How can an antibody grip a largely helical surface on which acidic and basic side chains crowd around a few nonpolar ones? Charges that leave water need partners, and nonpolar groups need a close fit. The target posing this problem is a phage protein, or possibly one domain of it.

Target sequence: MKPRDYEKAWHTLKEKMLSDYVKTHKAVEKIIKPNNQYHLFQVANAMVGKNELQRLLEVMDYLDETNEFSNLLHDLERGSE

Starting antibody Fv: VH: EVTLKESGPALVKPTQTLTLTCTFSGFSLKASYFKFGWIRQPPGKALEWLANIESDDDKHYNPSLKNRLTISKDTSKNQVVLTMTNMDPVDTATYYCARIEYLGAPVWGQGTMVTVSS VL: DIQMTQSPSSLSASVGDRVTITCLASEDIDERLAWYQQKPGKAPKLLIYAADILKSGVPSRFSGSGSGTDYTLTISSLQPEDFATYYCQQGYSYPWTFGGGTKVEIK

A model of the two together, with the target as the first chain:
Amino acid sequence: MKPRDYEKAWHTLKEKMLSDYVKTHKAVEKIIKPNNQYHLFQVANAMVGKNELQRLLEVMDYLDETNEFSNLLHDLERGSE
Amino acid sequence: EVTLKESGPALVKPTQTLTLTCTFSGFSLKASYFKFGWIRQPPGKALEWLANIESDDDKHYNPSLKNRLTISKDTSKNQVVLTMTNMDPVDTATYYCARIEYLGAPVWGQGTMVTVSS
Amino acid sequence: DIQMTQSPSSLSASVGDRVTITCLASEDIDERLAWYQQKPGKAPKLLIYAADILKSGVPSRFSGSGSGTDYTLTISSLQPEDFATYYCQQGYSYPWTFGGGTKVEIK
């Protein structure tokens, strides 16, 4: 029985979480824009989901000693410049 | 900061085998998951993906060039190597190595021009 | 294989013009699309990834949009340094494929 490739599994999971973070970020940006009317639970749910992904991805950068998420976050936060 | 540098011959004769080496700095092939690849661009023409290699030695090749390409890594030298057999003048191009980061977008080396002629 | 159809193949524009370049994928690529700028003798420079994320250091006059199969790069006010060739690239599935390029020239 061959051992699992945990390095590839880790990176595959991280890439999916990075993709999910981008999608969640875009969804939150639509919800919080001026003159947008969303139900309060939709707003709260989206923000909690984004925050949880962010916490996990920060830990993943720490554990694998990379800047993959921090670089993505920097790009996302700079988008207005 | 990760940098990539391609090296190899500037001139290759038809039918010969091309060997290109990509050397990395600011990143260790032993340290974490990575994905690297090779892309080429004939003068005045569009970009063409050639091959990728991952840290677990998983490899992917452009199907139109299958059987001519071999990609490998040497983690002790911090290098990725591309071999292309049976070179032809139509293979004249600038060859780039690249590190594949977020969501599939590559970060490129400077490239090395390879001319195939008698 | 996913084909990327980029249009136009070239365009002429003046400084200050709004420029729009399109890229059509032959199948859904889930926004795994990058835009590159390339000047003669230089490696391609990443402008935008994940369809609309602007890479750090790239001027805000560049923007990307689209989903599914249809993607667009927009330069809101063309500058002299923007005269270059632009490529799209899908990173969704192998083989990774590029658009044919769009050469932006001064009018």
């Amino acid at each position: 029985m061959k051992p699992r490739d945990y390095e590839k599994a880790w990176h595959t999971l991280k890439e999916k979480m990075l993709s999910d973070y981008v999608k969640t970020h875009k969804a939150v940006e639509k919800i919080i824009k001026p003159n947008n009317q969303y139900h309060l639970f939709q707003v709260a749910n989206a923000m909690v989901g984004k925050n949880e992904l962010q916490r996990l991805l920060e830990v993943m950068d720490y554990l694998d000693e990379t800047n993959e998420f921090s670089n993505l976050l920097h790009d996302l936060e700079r988008g207005s410049e | 900061e990760v940098t990539l540098k391609e090296s190899g011959p500037a001139l290759v004769k038809p039918t010969q085998t091309l060997t290109l080496t990509c050397t990395f700095s600011g990143f260790s092939l032993k340290a974490s998951y990575f994905k690297f690849g090779w892309i080429r661009q004939p003068p005045g023409k569009a970009l063409e993906w050639l091959a990728n290699i991952e840290s677990d030695d998983d490899k992917h090749y452009n199907p139109s060039l299958k059987n001519r390409l071999t990609i490998s890594k040497d983690t002790s030298k911090n290098q990725v190597v591309l071999t292309m057999t049976n070179m032809d003048p139509v293979d004249t191009a600038t060859y780039y190595c690249a590190r594949i980061e977020y969501l599939g977008a590559p970060v490129w080396g400077q490239g090395t021009m390879v001319t195939v002629s008698s | 294989d996913i084909q990327m159809t980029q249009s136009p193949s070239s365009l002429s524009a003046s400084v200050g013009d709004r420029v729009t370049i399109t890229c059509l994928a032959s199948e859904d690529i889930d926004e795994r699309l990058a835009w590159y700028q390339q000047k003669p003798g230089k490696a391609p420079k990443l402008l935008i990834y994940a369809a609309d994320i602007l890479k750090s250091g790239v001027p805000s006059r560049f923007s990307g949009s689209g989903s599914g199969t249809d993607y667009t790069l927009t330069i809101s006010s063309l500058q002299p340094e923007d005269f270059a060739t632009y490529y799209c690239q899908q990173g969704y599935s192998y083989p990774w494929t590029f658009g044919g390029g769009t050469k932006v020239e001064i009018k």

All structures and outcomes here are computed predictions, unverified by measurement. Binder residues are marked heavy or light and numbered sequentially along each chain; unmarked residues are the target's.

## Candidate 1

Q: Heavy Tyr33 rests against Glu7 and His11, heavy Tyr102 against Glu68 and Asn71, and light Ile53 against Val22, Asp75 and Leu76. Light Lys55 has a backbone hydrogen bond to Arg78. How does binding shift, if at all, with heavy Tyr33Gln + heavy Tyr102Gln + light Ile53Leu + light Lys55Tyr?

A: Predicted binding shifts far below the start, and no reliable pose emerges. Losing two aromatic rings may remove important packing, but no substitution is tested alone.

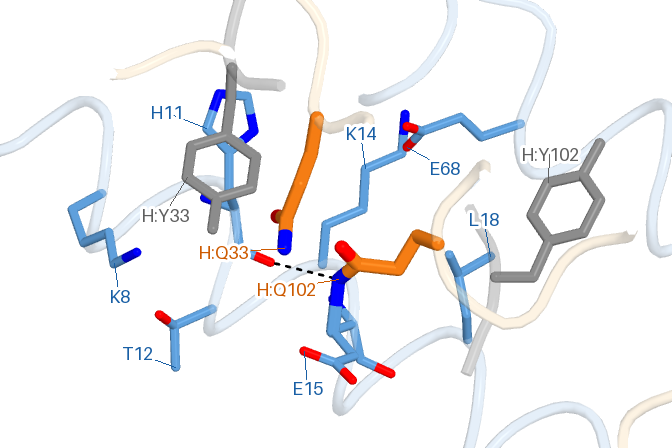
Heavy Tyr102Gln + heavy Tyr33Gln near His11, Glu15 and Glu68, with old side chains gray, new ones orange and target residues blue. The close-ups each come from a single predicted structure, whose polar contacts are dashed; only those that persist from model to model count as bonds in the text.

## Candidate 2

Q: Heavy Gly104 grazes Glu15, and light Lys55 bonds to Arg78 through its backbone. What does heavy Gly104His + light Lys55Tyr do to the interaction?

A: Nothing notable; the modelled interaction holds, and the starting design stays. The histidine only brushes Asp75, while the tyrosine keeps the backbone bond, which needs no particular side chain.

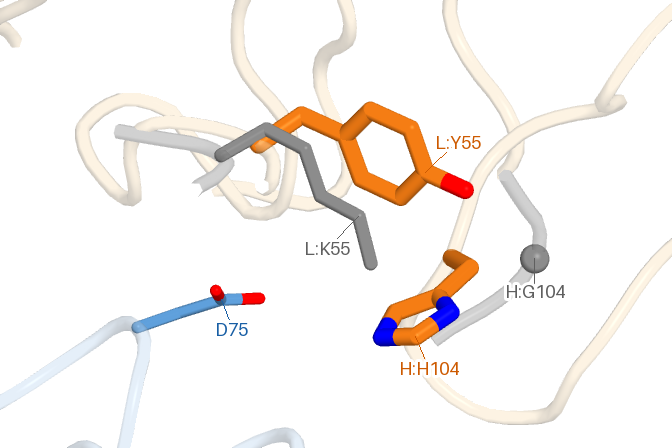
Light Lys55Tyr + heavy Gly104His with Asp75.

## Candidate 3

Q: Heavy Gly104 lies just within reach of Glu15, and heavy Pro106 has no lasting target contact. Could heavy Gly104Arg + heavy Pro106Leu cost the binder some grip?

A: No, the predicted grip tightens, making this the best design so far. The arginine forms a salt bridge with Glu15. That pairing may help, although the leucine, still without steady contact, could also reshape the loop.

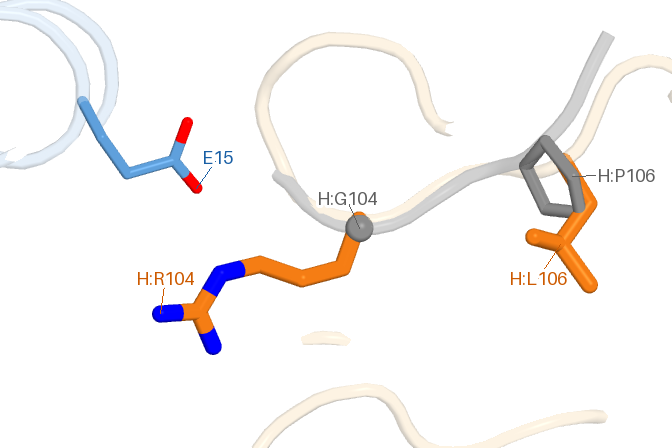
Heavy Gly104Arg + heavy Pro106Leu with Glu15.

## Candidate 4

Q: Heavy Tyr33 meets Glu7 and His11, heavy Glu54 lacks a steady partner, heavy Asp56 contacts Lys2 and Asp5, and light Arg32 pairs with Glu15. Is heavy Tyr33Phe + heavy Glu54Tyr + heavy Asp56Glu + light Arg32Lys favourable or unfavourable for binding?

A: Unfavourable in the prediction, so it is dropped. The phenylalanine adds Trp10, Asp64 and Thr66, and the tyrosine meets His11. However, the glutamate approaches like-charged Glu7, and the lysine trades the Glu15 salt bridge for a Ser19 hydrogen bond. These electrostatic costs may outweigh the packing.

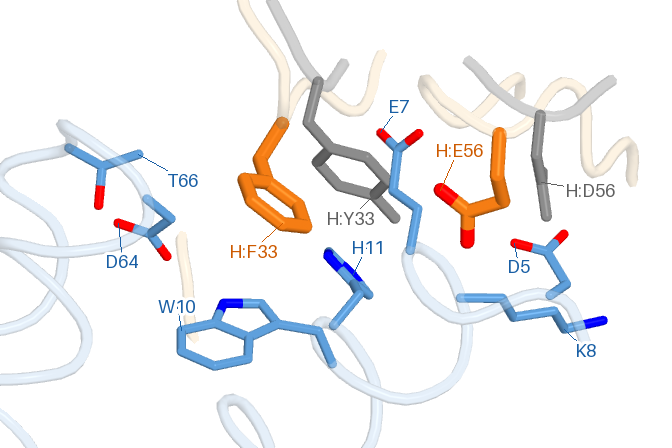
Heavy Tyr33Phe + heavy Asp56Glu near Glu7, Trp10, His11 and Asp64.

## Candidate 5

Q: Heavy His60 has no steady contact, while light Arg32 bridges to Glu15. For binding, is heavy His60Tyr + light Arg32Ile an upgrade or a downgrade?

A: Neither; it is a predicted sideways move and is not kept. The tyrosine skims Lys8, and the isoleucine gives up the bridge, perhaps cheaply because heavy Arg104 also pairs with Glu15.

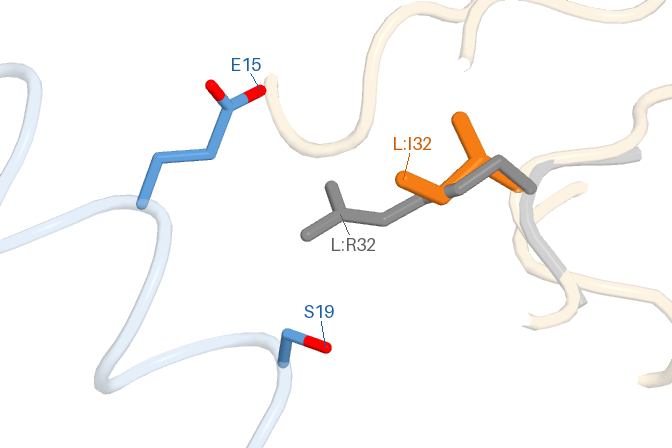
Light Arg32Ile with Glu15 and Ser19.

## Candidate 6

Q: Heavy Lys35 lacks a steady partner, heavy Asp56 contacts Lys2 and like-charged Asp5, and light Glu31 pairs with Lys26. How does binding shift, if at all, with heavy Lys35Arg + heavy Asp56Glu + light Glu31Asp?

A: Computed binding shifts upward, and all three are carried forward. The arginine lies against His11, the glutamate leaves Asp5, and the aspartate only grazes Lys26. Heavy Tyr33 gains Trp10, Asp64 and a backbone bond to His11. Closer packing and less repulsion plausibly outweigh the lost salt bridge.

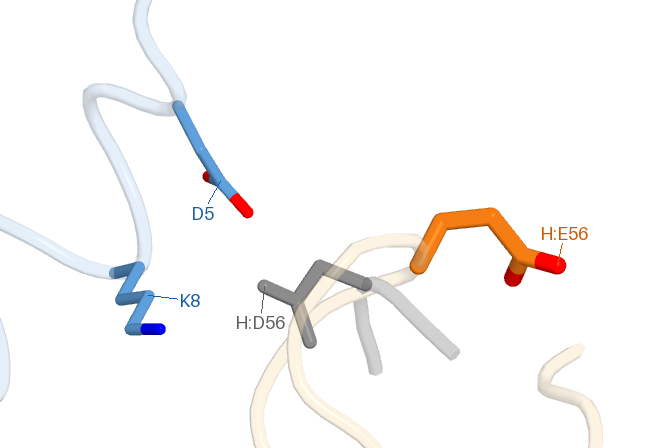
Heavy Asp56Glu with Asp5 and Lys8.

## Candidate 7

Q: Heavy Arg35 touches His11, heavy Glu56 brushes Glu7, heavy His60 lacks steady contact, and heavy Arg104 pairs with Glu15. What does heavy Arg35Lys + heavy Glu56Asp + heavy His60Tyr + heavy Arg104Gly do to the interaction?

A: It loosens the predicted interaction and is discarded. The lysine takes over Glu15 and the tyrosine skims Lys8, but the aspartate again neighbours Asp5, and heavy Tyr33 loses its recent gains. Renewed repulsion and poorer packing are likely contributors.

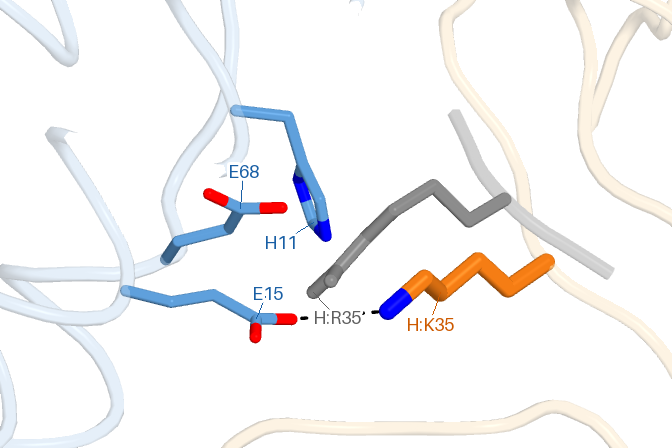
Heavy Arg35Lys with His11, Glu15 and Glu68.

## Candidate 8

Q: Heavy Ser32 grazes Glu7, heavy Phe34 meets Thr66, light Ile53 sits against Val22, Asp75 and Leu76, and light Ser56 bonds to Asp75. Could heavy Ser32Lys + heavy Phe34Thr + light Ile53Tyr + light Ser56His cost some grip?

A: Yes, the modelled grip loosens greatly, and the best design so far stands. The lysine still only grazes Glu7, the threonine scarcely reaches Thr66, and the histidine touches Asp75 without bonding. The tyrosine contacts Val22, Lys26 and Leu76. Its bulk may displace neighbours, since light Tyr49 loses its Asp75 bond and light Asp30 its Lys23 bridge.

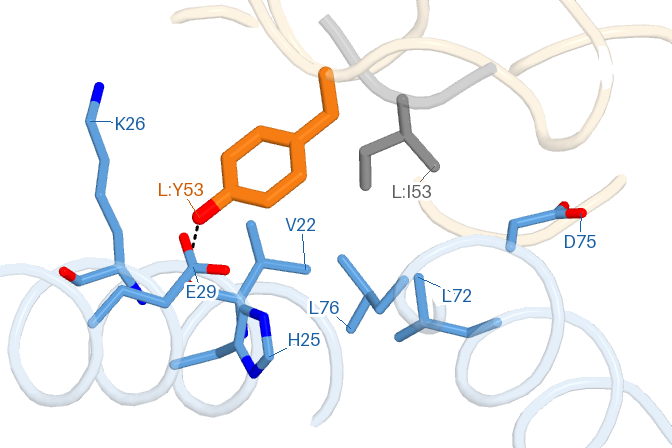
Light Ile53Tyr near Val22, Lys26 and Leu76.

## Candidate 9

Q: Heavy Glu54 has a backbone bond to His11, light Tyr49 covers Leu72 and hydrogen-bonds to Asp75, and light Ala50 brushes Lys26. Is heavy Glu54Thr + light Tyr49Lys + light Ala50Ile favourable or unfavourable?

A: Strongly unfavourable for predicted binding, so none is kept. The lysine pairs with Asp75 but leaves Leu72, the isoleucine makes only glancing contacts, and the threonine loses His11. Heavy Tyr33 also loses Trp10 and Asp64. A new salt bridge apparently cannot repay these losses.

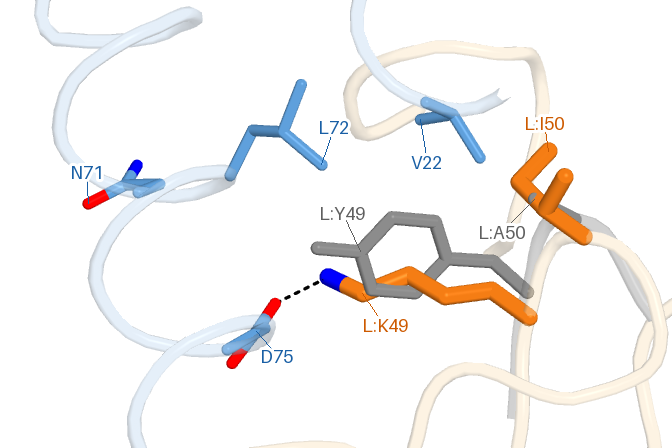
Light Tyr49Lys + light Ala50Ile near Val22, Leu72 and Asp75.

## Candidate 10

Q: Heavy Tyr33 lies against Trp10, His11 and Asp64, and heavy Ala105 has no steady partner. Heavy Glu54 and light Ser56 make backbone bonds to His11 and Asp75, respectively. Is heavy Tyr33Phe + heavy Glu54Leu + heavy Ala105Arg + light Ser56Gly an upgrade or a downgrade?

A: A predicted upgrade, which becomes the best design so far. The phenylalanine keeps the ring's contacts and adds Glu7, the leucine skims Glu7 and His11, and the glycine retains its bond. Heavy Arg105 and heavy Arg99 both now pair with Glu68, and heavy Tyr102 hydrogen-bonds to His11. A more positive binder surface probably suits this acidic region, though no single substitution can be credited.

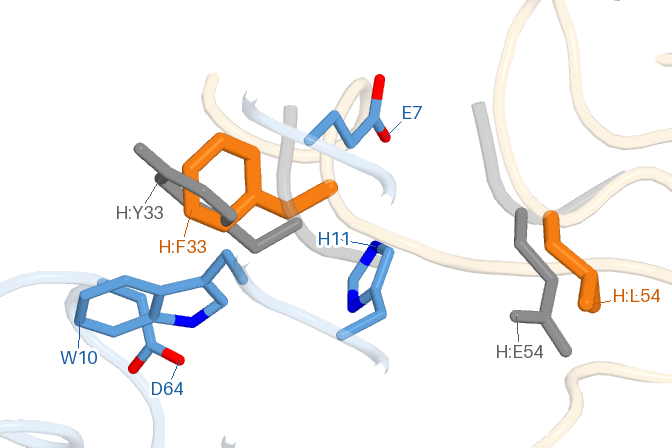
Heavy Tyr33Phe + heavy Glu54Leu with Glu7, Trp10, His11 and Asp64.

## Candidate 11

Q: Heavy Asp57 pairs with Lys2 near Asp5, and light Leu54 leans on Arg78. How does binding shift, if at all, with heavy Asp57Tyr + light Leu54His?

A: Predicted binding doesn't shift appreciably, and neither is adopted. The tyrosine rests on Pro3 and Asp5, while the histidine leaves Arg78 and brushes Asp75. New packing and relieved repulsion may balance the lost contacts.

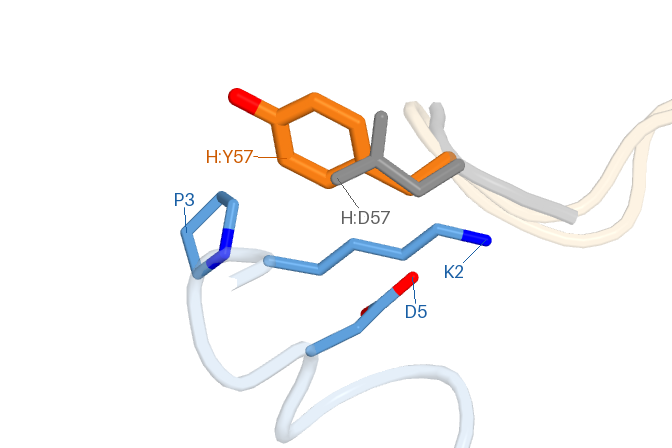
Heavy Asp57Tyr with Lys2, Pro3 and Asp5.

## Candidate 12

Q: Heavy Tyr102 contacts His11, Lys14, Glu15, Leu18 and Glu68, while heavy Leu103 contacts Glu15, Leu18, Ser19 and Leu72. What does heavy Tyr102Ala + heavy Leu103Lys do to the interaction?

A: It loosens the computed interaction severely and is rejected. The binder can no longer be placed with confidence. Removing a ring and putting a charge beside leucines probably disrupts the centre of the interface.

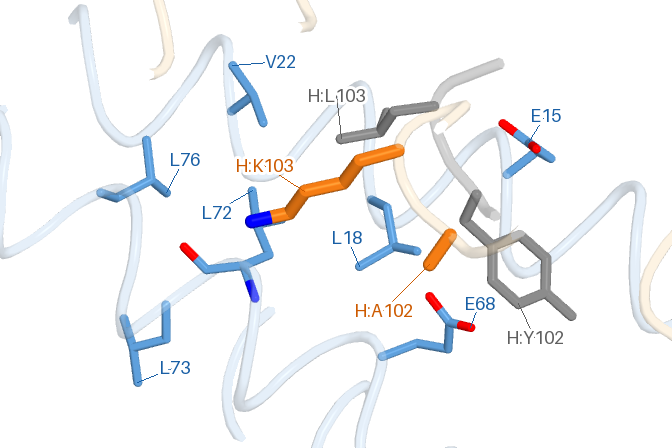
Heavy Tyr102Ala + heavy Leu103Lys, overlaid on the earlier design's pose, near Glu15, Leu18, Glu68 and Leu72.

## Candidate 13

Q: Heavy Arg104 pairs with Glu15, and light Gly56 has a backbone bond to Asp75. Could heavy Arg104Gly + light Gly56Ser cost some grip?

A: No, the expected grip stays about as before, and the best design so far is unchanged. The glycine loses Glu15, but the serine adds hydrogen bonds to His74 and Asp75. These may compensate, or the arginine may matter little in this setting.

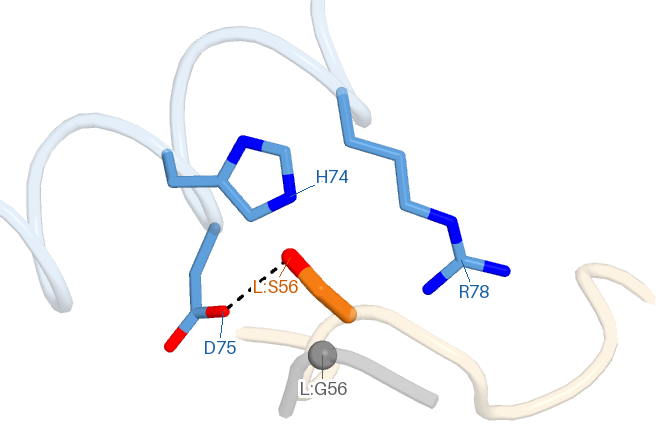
Light Gly56Ser with His74, Asp75 and Arg78.

## Candidate 14

Q: Heavy Ser32 skims Glu7, and light Tyr49 engages Leu72 and Asp75. Is heavy Ser32Asp + light Tyr49Arg favourable or unfavourable?

A: Very unfavourable for modelled binding, so both are dropped. The arginine keeps Leu72 and pairs with Asp75, and the aspartate hardly reaches Glu7, so the local contacts explain little. Bridges lost elsewhere, heavy Arg105 to Glu68 and light Asp30 to Lys23, may contribute.

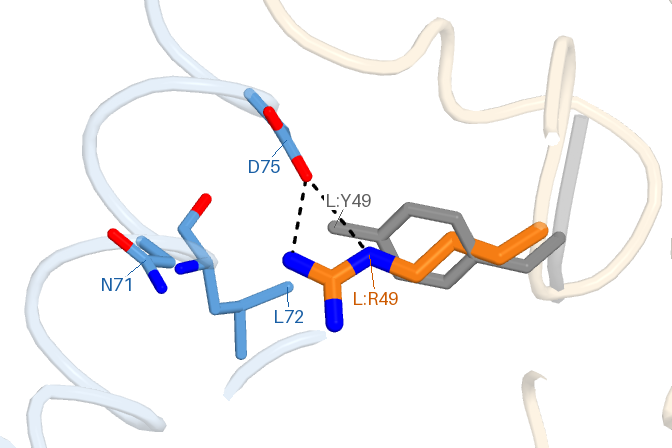
Light Tyr49Arg with Asn71, Leu72 and Asp75.

## Candidate 15

Q: Heavy Arg35 touches His11 and pairs with Glu15, while heavy Ser55 hydrogen-bonds to Asp5 and meets Glu7. Is heavy Arg35His + heavy Ser55Tyr an upgrade or a downgrade?

A: A predicted downgrade, which is set aside. The shorter histidine makes no steady contact, the tyrosine lies against Lys8 instead, and heavy Lys73 loses its Glu7 bridge. Taking partners from the target's acids is the likely cost.

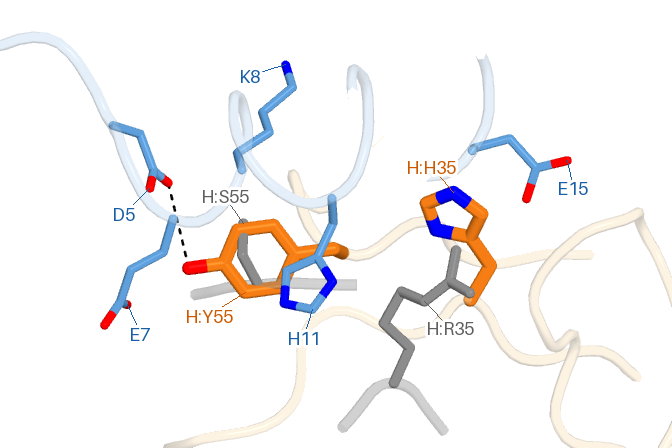
Heavy Ser55Tyr + heavy Arg35His near Asp5, Lys8, His11 and Glu15.

## Candidate 16

Q: Light Tyr49 contacts Leu72 and Asp75, and light Leu54 rests on Arg78. How does binding shift, if at all, with light Tyr49Val + light Leu54Glu?

A: Predicted binding shifts sharply downward, and neither is kept. The valine has no lasting contact, the glutamate merely brushes Asp75, and heavy Tyr102 loses His11. Valine is probably too short to replace the ring, and lost Arg78 packing may add to the cost.

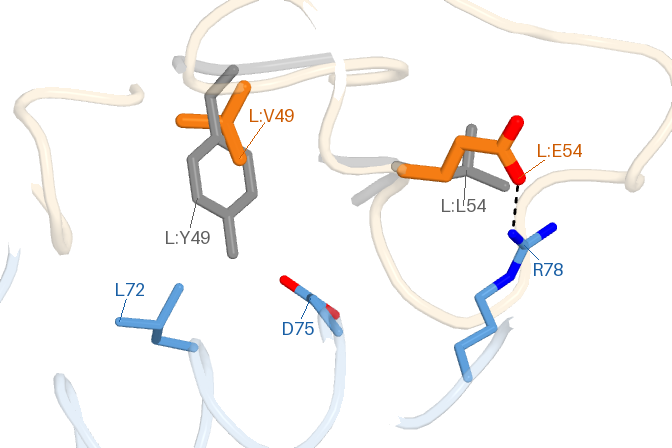
Light Tyr49Val + light Leu54Glu with Leu72, Asp75 and Arg78.

## The final design

Candidate 10 is the overall best, predicted to be far better than the start, with moderate confidence in its interface. It carries heavy Tyr33Phe + Lys35Arg + Glu54Leu + Asp56Glu + Gly104Arg + Ala105Arg + Pro106Leu, and light Glu31Asp + Ser56Gly.

Final sequence: VH: EVTLKESGPALVKPTQTLTLTCTFSGFSLKASFFRFGWIRQPPGKALEWLANILSEDDKHYNPSLKNRLTISKDTSKNQVVLTMTNMDPVDTATYYCARIEYLRRLVWGQGTMVTVSS VL: DIQMTQSPSSLSASVGDRVTITCLASEDIDDRLAWYQQKPGKAPKLLIYAADILKGGVPSRFSGSGSGTDYTLTISSLQPEDFATYYCQQGYSYPWTFGGGTKVEIK

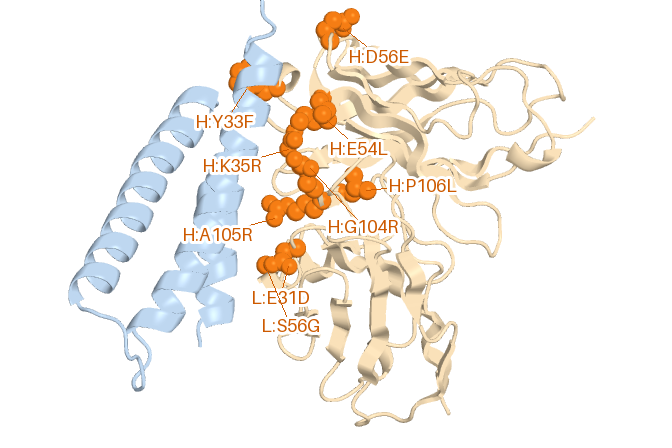
The final complex, with the target pale blue, the binder pale orange and side chains that differ from the start as orange spheres.

The predictions favour an aromatic and nonpolar core: a ring at heavy 33 against Trp10 and His11, heavy Tyr102 and heavy Leu103 around Leu18, light Tyr49 across Leu72 and Asp75, and light Ile53 against Val22 and Leu76. Around it, they favour arginines at heavy 35, 104 and 105 facing Glu15 and Glu68, although heavy Arg104 appears replaceable. Light 55 and 56 can bond through the backbone and tolerate some variation.

Because substitutions come in groups, the warnings are inferences. The predictions disfavour stripping the central rings, putting a charge at heavy 103, enlarging light 53 and crowding acids against Asp5 or Glu7. Every candidate that replaces light Tyr49 fares far worse in the model, even when it gains a salt bridge to Asp75.